Side chain changes in a minibinder against a TlpA family protein

The target was a TlpA disulfide reductase family protein from Gammaproteobacteria, or possibly one domain of it, and the binder was a helical design of 92 residues.

Target sequence: MNASCTKTLALLLTLMAWTAQAAMPPQSGDKAPDWILTNAEGKPTSLYRDSDDAQVVLVFWASWCPFCLDLMPQLEALQTELAEKPVKFFALNVWEDGDPVQYLATKAPHLRLLLKAETVAQRYGVVGTPGLFVMDEEKNITYIRQRGTSSEEAITAVRTALGY

Starting binder: EREMTRRFRKALEFAKGRSPKTVRRMLKQFMYQEFPDVDDSIDEEVVERMMEEFRKIMKYREENESESELEDNEELREMISEFLDLMHSLLQ

Co-folded model of the target and the binder:
Amino acid sequence: MNASCTKTLALLLTLMAWTAQAAMPPQSGDKAPDWILTNAEGKPTSLYRDSDDAQVVLVFWASWCPFCLDLMPQLEALQTELAEKPVKFFALNVWEDGDPVQYLATKAPHLRLLLKAETVAQRYGVVGTPGLFVMDEEKNITYIRQRGTSSEEAITAVRTALGY
Amino acid sequence: EREMTRRFRKALEFAKGRSPKTVRRMLKQFMYQEFPDVDDSIDEEVVERMMEEFRKIMKYREENESESELEDNEELREMISEFLDLMHSLLQ
Repeated sequence: MNASCTKTLALLLTLMAWTAQAAMPPQSGDKAPDWILTNAEGKPTSLYRDSDDAQVVLVFWASWCPFCLDLMPQLEALQTELAEKPVKFFALNVWEDGDPVQYLATKAPHLRLLLKAETVAQRYGVVGTPGLFVMDEEKNITYIRQRGTSSEEAITAVRTALGY
Repeated sequence: EREMTRRFRKALEFAKGRSPKTVRRMLKQFMYQEFPDVDDSIDEEVVERMMEEFRKIMKYREENESESELEDNEELREMISEFLDLMHSLLQ
């Protein structure tokens, strides 16, 4: 390639790298983006402030999500098992047209329900439900569920990431 | 397979009384989760074809509710099997 083509290609690659970097969702090892969401009573919750010194499990879900029906009760069982450990479980509701409060009261009553999380889902790169993340005490992401992972595999991975 | 069929039967239950927009989103999410090798953006023509077939199953269930709620309903089992086979064919 001549010098003019080399400069043009290098500039385009630099621009593409910048754009791709800015648009990429967080990966394992990255700091989790902070957020503020509200529960059903309108009380705000901040990821960083309200999980200080705790590990975090986040699940993005909707009441019409069939795979969530399998996963949510298993997350509830795990939360109950770990109730005395410094781990917080948040259920971030997205794309909802039903009653997420009633759903969780029945299927996973101890997960912390937060509403209208579509913008947070976008920042986390969540394209489909369930989206599942684990974070350490400093909010570095330690596990991200990949699509196609069974509920049993996902729970095992959450345990491994938490160290429990 | 058996787990995919089980999850699909749950999707049928969740679809009752939901808006067409929600049903469409639910079906896209089902395809997304069940077929990890396809692109994040599923072809809209595939989505529309699967929606058309899904509505036939929903209509059958509504018209045959007492029979279709039994797992032994042979016609419903065949419709579900054919639906999932078509989905597999269109996404592979």

The binder's first helix lay against target Pro66, Phe67, Leu69 and Asp70, and the following loop reached target Ser63 and Asp97. Its second helix ran from target Trp64 and Trp95 past Val127, Gly128 and Thr129, and the next loop gathered around target Arg147. All structures and binding effects here came from computation, with nothing measured. Each step made substitutions in the current lead, the best binder design up to that point.

Step 1. The variant with tyrosine 32 to isoleucine and aspartate 39 to phenylalanine was predicted to underperform the starting design. On the second helix, Tyr32 had covered target Val127, Gly128 and Arg147, whereas the shorter isoleucine reached only Arg147. Loop residue Phe39 picked up Val127 and Arg147, but binder Arg6 lost its salt bridge to target Asp70. The new ring apparently did not make up for the losses.

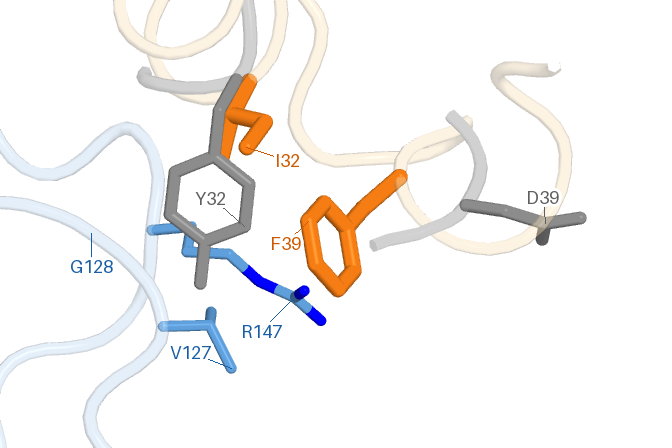
Tyrosine 32 to isoleucine and aspartate 39 to phenylalanine beside target Val127, Gly128 and Arg147, with old side chains gray, new ones orange and target residues blue. Here and below, any dashes link polar atoms that lie close in one sampled model; the discussion ignores those that don't recur across predictions.

Step 2. With phenylalanine 14 to glutamine and aspartate 39 to proline, the design was expected to beat the current lead, and it replaced it. On the first helix, Phe14 had rested on target Trp64, Pro66, Leu69 and Tyr103. Glutamine kept Pro66 and Leu69 and added a hydrogen bond to the target's Ser63 backbone, which a phenyl ring cannot make. Pro39, like the aspartate, only grazed target Arg147, though it may have stiffened its loop. Neither substitution was tested alone.

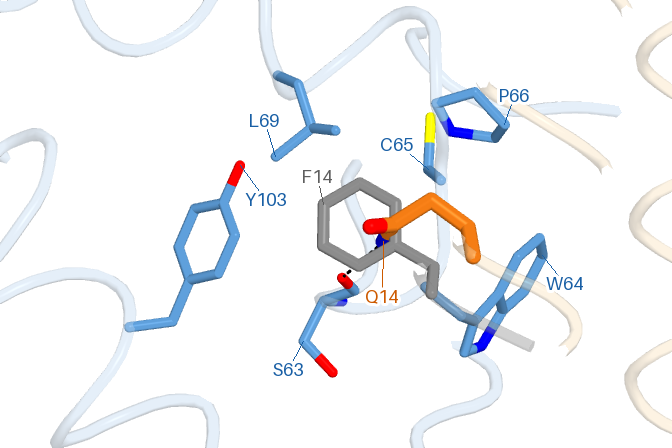
Phenylalanine 14 to glutamine among target Ser63, Trp64, Cys65, Pro66, Leu69 and Tyr103.

Step 3. The calculations indicated that glutamine 33 to methionine disfavored complex formation, so it was dropped. From the second helix, Gln33 had touched target Phe67 and Gly148 and hydrogen bonded to Arg145 and the backbone of Gly148 and Thr149. Methionine kept only Phe67. In this setting, giving up the amide's polar contacts seemed to bring nothing in return.

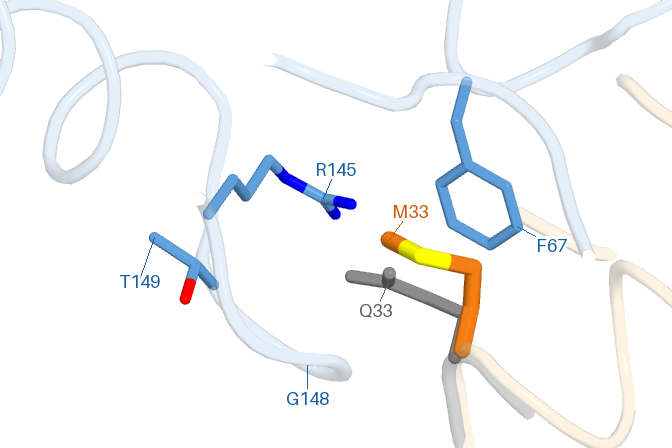
Glutamine 33 to methionine near target Phe67, Arg145, Gly148 and Thr149.

Step 4. Arginine 25 to valine with proline 36 to valine gave a binder modelled as far less potent than the current lead. The long Arg25 on the second helix had lain against both target Trp64 and Trp95, as arginine often does with aromatic rings, but valine reached only Trp64. Loop residue 36 traded packing against target Arg147 for a backbone hydrogen bond to it. Either loss of packing could have mattered.

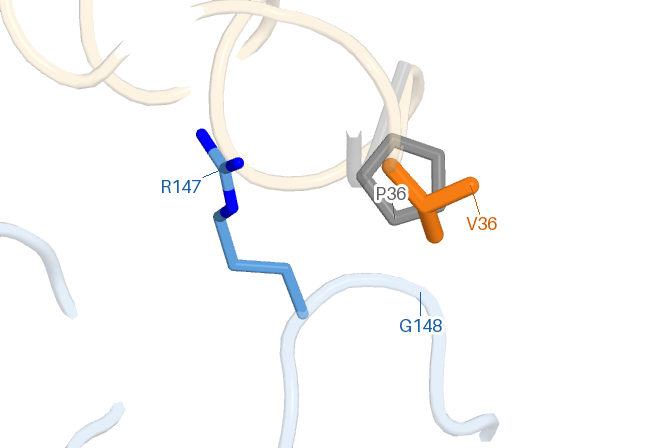
Proline 36 to valine beside target Arg147 and Gly148.

Step 5. For arginine 7 to leucine with glutamine 33 to tyrosine, the predicted binding verdict was unfavorable. Leu7, on the first helix, touched target Phe67 as the arginine had. Tyr33 settled against target Gly128 and Thr129, giving up Phe67 and the glutamine's hydrogen bonds. That made position 33 the likelier culprit, although the pairing left it unproven.

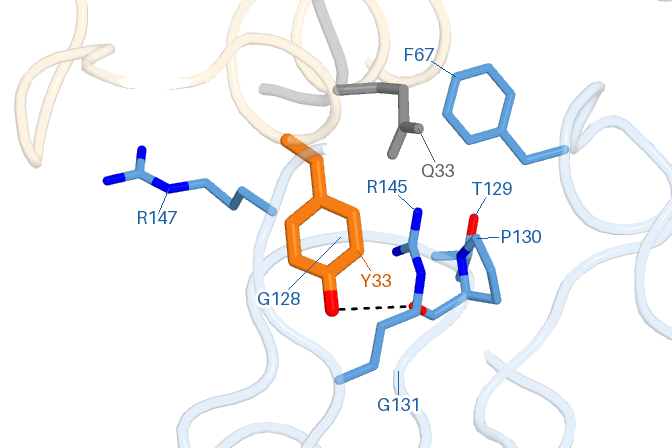
Glutamine 33 to tyrosine with target Phe67, Gly128, Thr129, Arg145 and Arg147.

Step 6. Arginine 18 to lysine with glutamine 33 to lysine strongly disfavored the complex in the calculations. No reliable binding arrangement emerged, so the new contacts were unknown. Loop residue Arg18 had leaned on target Trp64 while pairing with Asp97, a double role that suits its flat guanidinium group. Lysine might have done that poorly, and Lys33 would have brought positive charge near target Arg145.

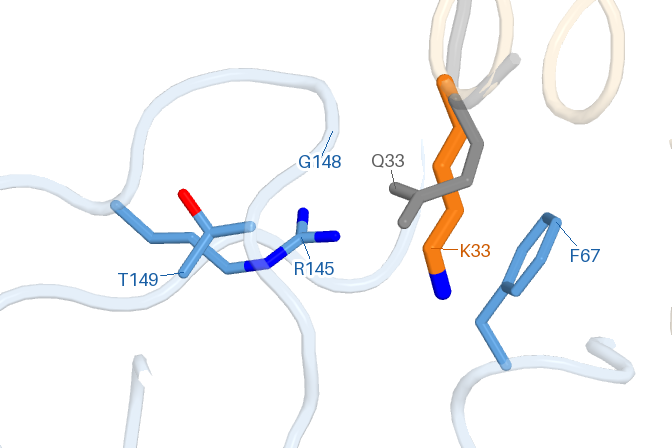
Glutamine 33 to lysine, laid onto the earlier design's pose, near target Phe67, Arg145, Gly148 and Thr149.

Step 7. The arginine 7 to aspartate variant outperformed the current lead in predicted binding and was carried forward. Both side chains touched target Phe67, and the only gain was a hydrogen bond from binder Arg18 to the target's Ser63 backbone. Local contacts did not explain the result. One possibility was that aspartate eased the crowding of positive charges on the first helix.

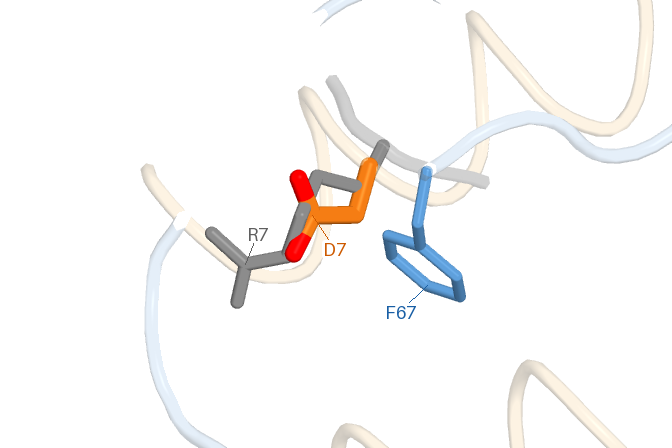
Arginine 7 to aspartate beside target Phe67.

Step 8. Had alanine 11 to tryptophan and proline 39 to tyrosine been adopted, predicted binding would have fallen far below the current lead's. Trp11 on the first helix touched only target Pro66, as alanine had, while Tyr39 added packing against target Val127 and Arg147. Meanwhile binder Gln14, Gln33 and Val38 lost hydrogen bonds to target Ser63, Thr149 and Arg147, respectively. The added bulk may have nudged the binder out of register.

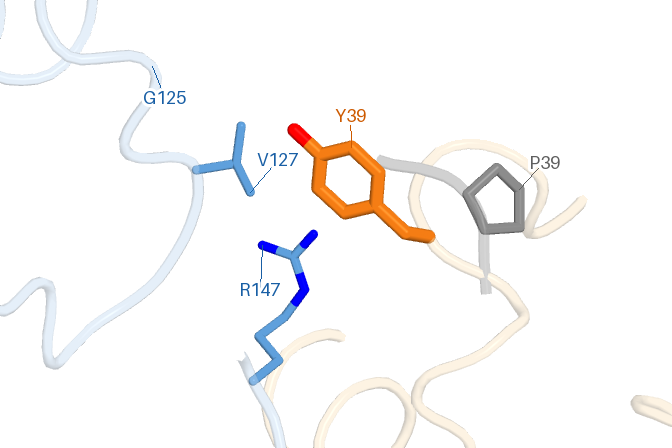
Proline 39 to tyrosine near target Gly125, Val127 and Arg147.

Step 9. The calculations indicated that methionine 26 to leucine, glutamine 29 to aspartate and glutamine 33 to methionine together favored the complex, and all were kept. On the second helix, Leu26 preserved the packing against target Trp64 and Pro66. Asp29 retained target Trp64 and Gly128 and added hydrogen bonds to the side chain and backbone of Thr129, a good match for a short carboxylate. Met33 gave up the amide's hydrogen bonds but touched target Phe67 and Gly148. Since methionine alone had hurt in step 3, its new neighbors probably either outweighed that cost or improved its fit.

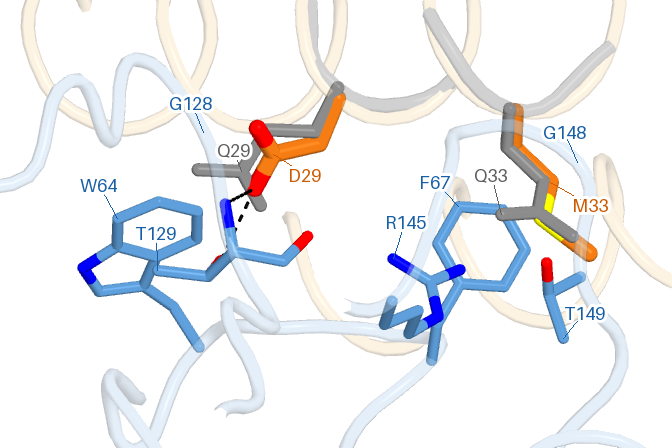
Glutamine 29 to aspartate and glutamine 33 to methionine with target Trp64, Phe67, Gly128, Thr129, Arg145, Gly148 and Thr149.

Step 10. Glutamine 14 to phenylalanine with tyrosine 32 to aspartate rendered the binder less potent in the model. Phe14 packed along target Trp64, Cys65, Pro66 and Leu69 but forfeited the hydrogen bond to Ser63. Asp32 gained a salt bridge to target Arg147 and a backbone hydrogen bond with Gly148, while leaving Val127 and Gly128. Those polar gains evidently did not cover the combined losses.

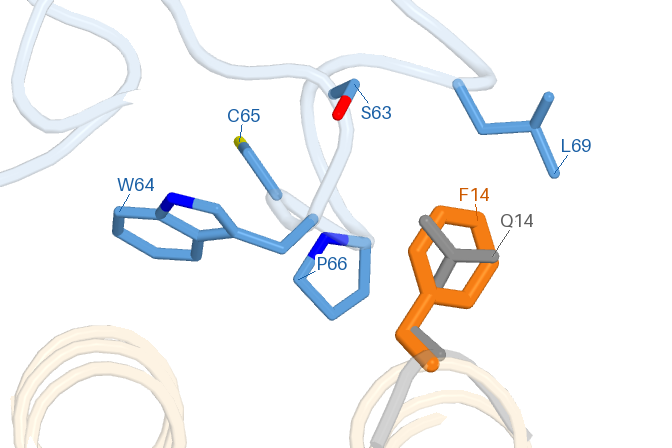
Glutamine 14 to phenylalanine among target Ser63, Trp64, Cys65, Pro66 and Leu69.

Step 11. For arginine 25 to lysine, aspartate 29 to asparagine and phenylalanine 30 to methionine, the computed verdict was strongly unfavorable. Lys25 hydrogen bonded to the backbone of target Trp95 but no longer packed against that residue. Asn29 kept the bonds to target Thr129 but lost Gly128 and its own charge, and position 30 still only brushed target Phe67. Binder Asp40 also lost its salt bridge to target Arg147. Conservative as the substitutions looked, guanidinium shape or carboxylate charge may have been important.

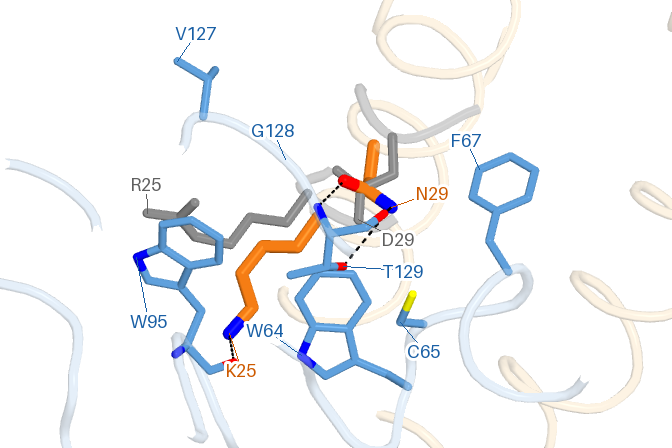
Aspartate 29 to asparagine and arginine 25 to lysine with target Trp64, Trp95, Val127, Gly128 and Thr129.

Step 12. Arginine 49 to glutamate with aspartate 85 to glutamate likely left complex formation about unchanged, according to the model, and neither was kept. These positions, on the third and fourth helices, had no lasting contact with the target before or after, which probably explained why even a charge reversal passed unnoticed.

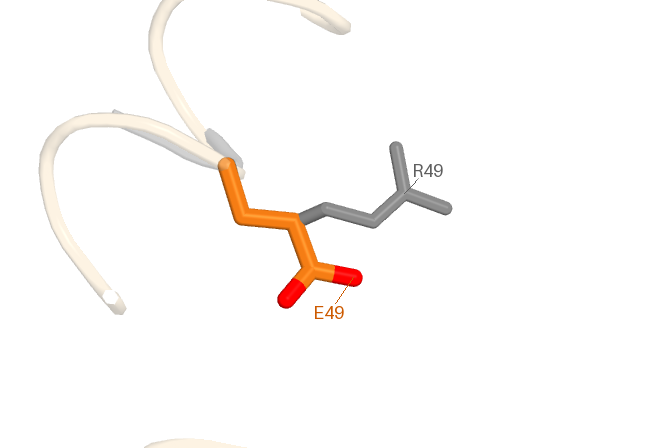
Arginine 49 to glutamate, with no target residue close enough to draw.

Step 13. The variant with arginine 9 to isoleucine, glutamate 69 to lysine and methionine 79 to lysine paralleled the current lead in predicted binding and was set aside. The positions lay on the first helix, a later loop and the fourth helix. None engaged the target steadily with either side chain.

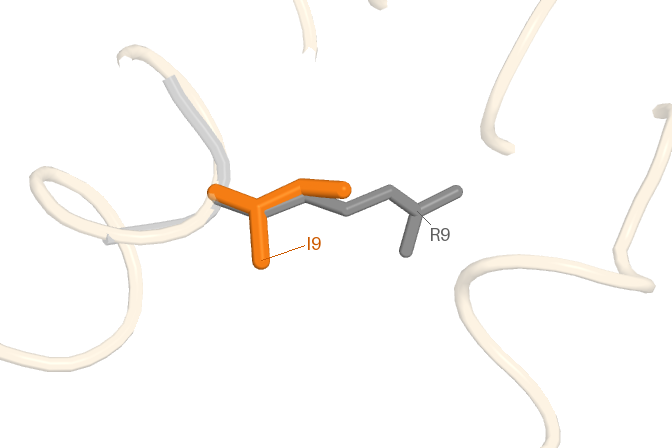
Arginine 9 to isoleucine, with no target residue near enough to show.

Step 14. Had methionine 33 to leucine gone ahead, the current lead was expected to be much the better binder. Leucine touched the same target residues, Phe67 and Gly148, but binder Tyr32 lost target Val127 and Gly128, and binder Asp40 also lost Val127. A branched side chain may have fitted this spot less easily than flexible methionine, displacing its neighbors. Hydrophobicity alone was not enough.

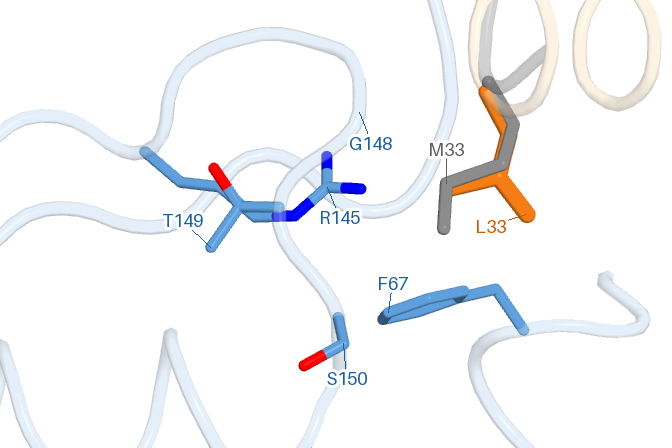
Methionine 33 to leucine near target Phe67, Arg145, Gly148, Thr149 and Ser150.

Step 15. The calculations indicated that glutamate 1 to methionine, valine 23 to leucine and serine 89 to arginine were together roughly neutral toward the complex, so the lead stood. Old and new residues alike, at the amino terminus and on the second and fourth helices, made no persistent target contact.

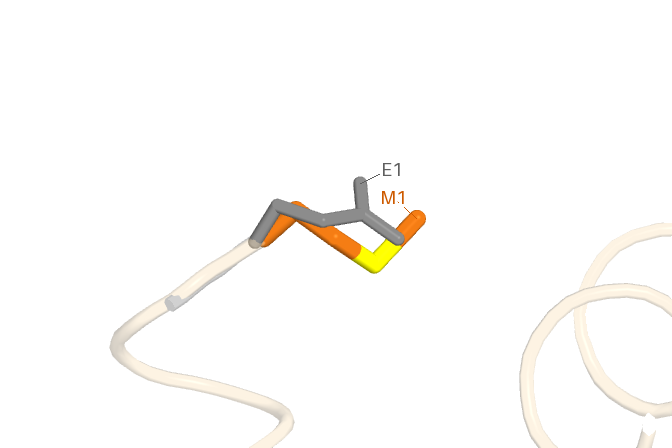
Glutamate 1 to methionine, with no target residue in drawing range.

Step 16. Alanine 11 to valine left the binder about equally potent in the model and was not retained. Valine turned a glancing contact with target Pro66 into proper packing, and binder Gln14 gained a hydrogen bond to the target's Trp64 backbone, but binder Asp29 lost contact with Trp64. There seemed to be room for a little more bulk, with no net reward.

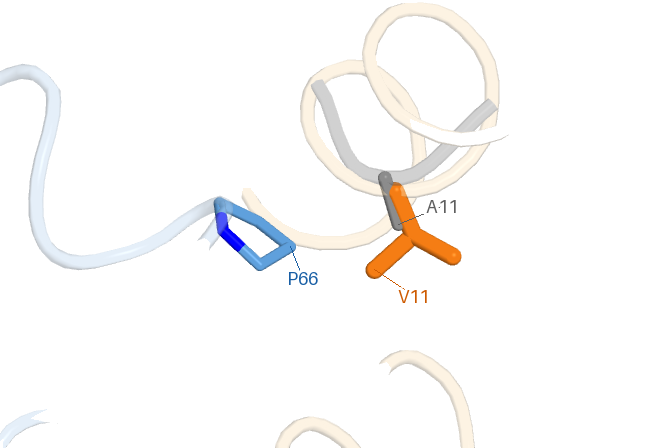
Alanine 11 to valine beside target Pro66.

Step 17. For serine 19 to isoleucine, the predicted verdict was strongly unfavorable. Serine had only skimmed target Asp97, and the variant gave no dependable complex, so contacts could not explain the drop. A bulky, branched residue might have distorted the loop carrying binder Arg18 or crowded the target's carboxylate.

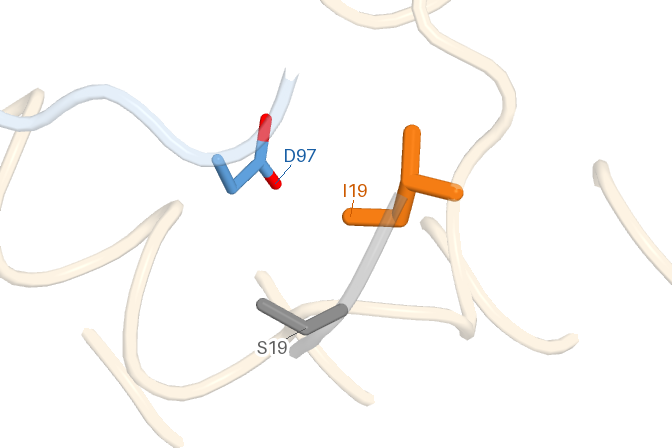
Serine 19 to isoleucine, laid onto the earlier design's pose, beside target Asp97.

Step 18. Aspartate 7 to valine, arginine 18 to tyrosine and proline 36 to serine together were predicted to disfavor the complex strongly. Val7 added target Pro66 to its Phe67 contact. Tyr18 kept target Trp64 but could not form the salt bridge to Asp97, although binder Ser19 picked up hydrogen bonds there. Ser36 all but let go of target Arg147, and binder Gln14 lost target Ser63 and Pro66. Weakening both loops at once was a plausible cause.

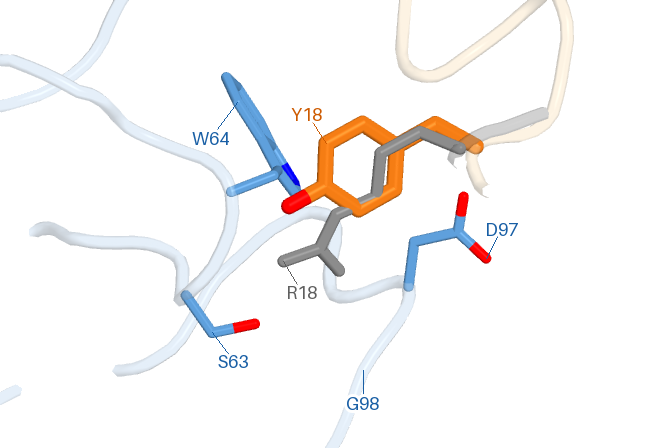
Arginine 18 to tyrosine with target Ser63, Trp64, Asp97 and Gly98.

The best design overall came from step 9 and carried Asp7, Gln14, Leu26, Asp29, Met33 and Pro39. Its modelled interface was confident, and it was predicted to bind far better than the starting design.

Final binder: EREMTRDFRKALEQAKGRSPKTVRRLLKDFMYMEFPDVPDSIDEEVVERMMEEFRKIMKYREENESESELEDNEELREMISEFLDLMHSLLQ

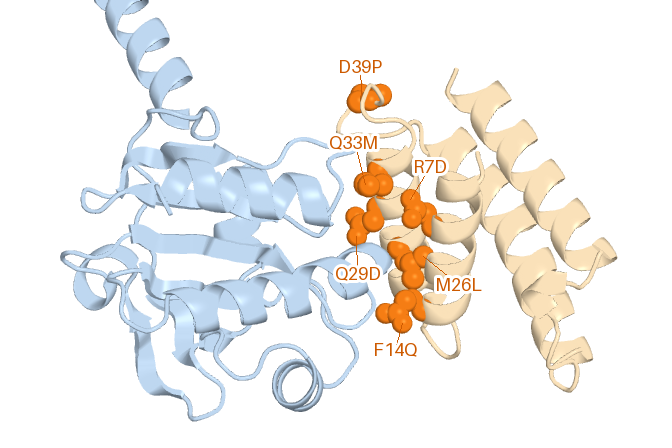
The final complex, with the target pale blue, the binder pale orange and side chains that differ from the start as orange spheres.

The predictions favored a binder that surrounded target Trp64 and anchored itself to the polar groups nearby. On the binder, that meant an amide at 14 for the target's Ser63 backbone, arginine at 18 and threonine at 22 for Asp97, arginine at 25 across Trp64 and Trp95, leucine at 26 against Trp64 and Pro66, and a carboxylate at 29 for Thr129. Further along, they favored tyrosine at 32 over target Val127, Gly128 and Arg147, with binder Pro36, the Val38 backbone and Asp40 also holding Arg147. Binder Lys10 paired with target Asp70, and aspartate was preferred to arginine at 7. Position 33 suited an unbranched side chain, with methionine appearing in an improved design only alongside Leu26 and Asp29.

The clearest things to avoid, each tested alone, were isoleucine at binder position 19 and leucine at 33. Designs that replaced Arg18, Arg25, Tyr32 or Pro36, or put aromatic rings at 11 or 39, also fared worse in the predictions, though always with other substitutions present. Changes away from the interface made little predicted difference.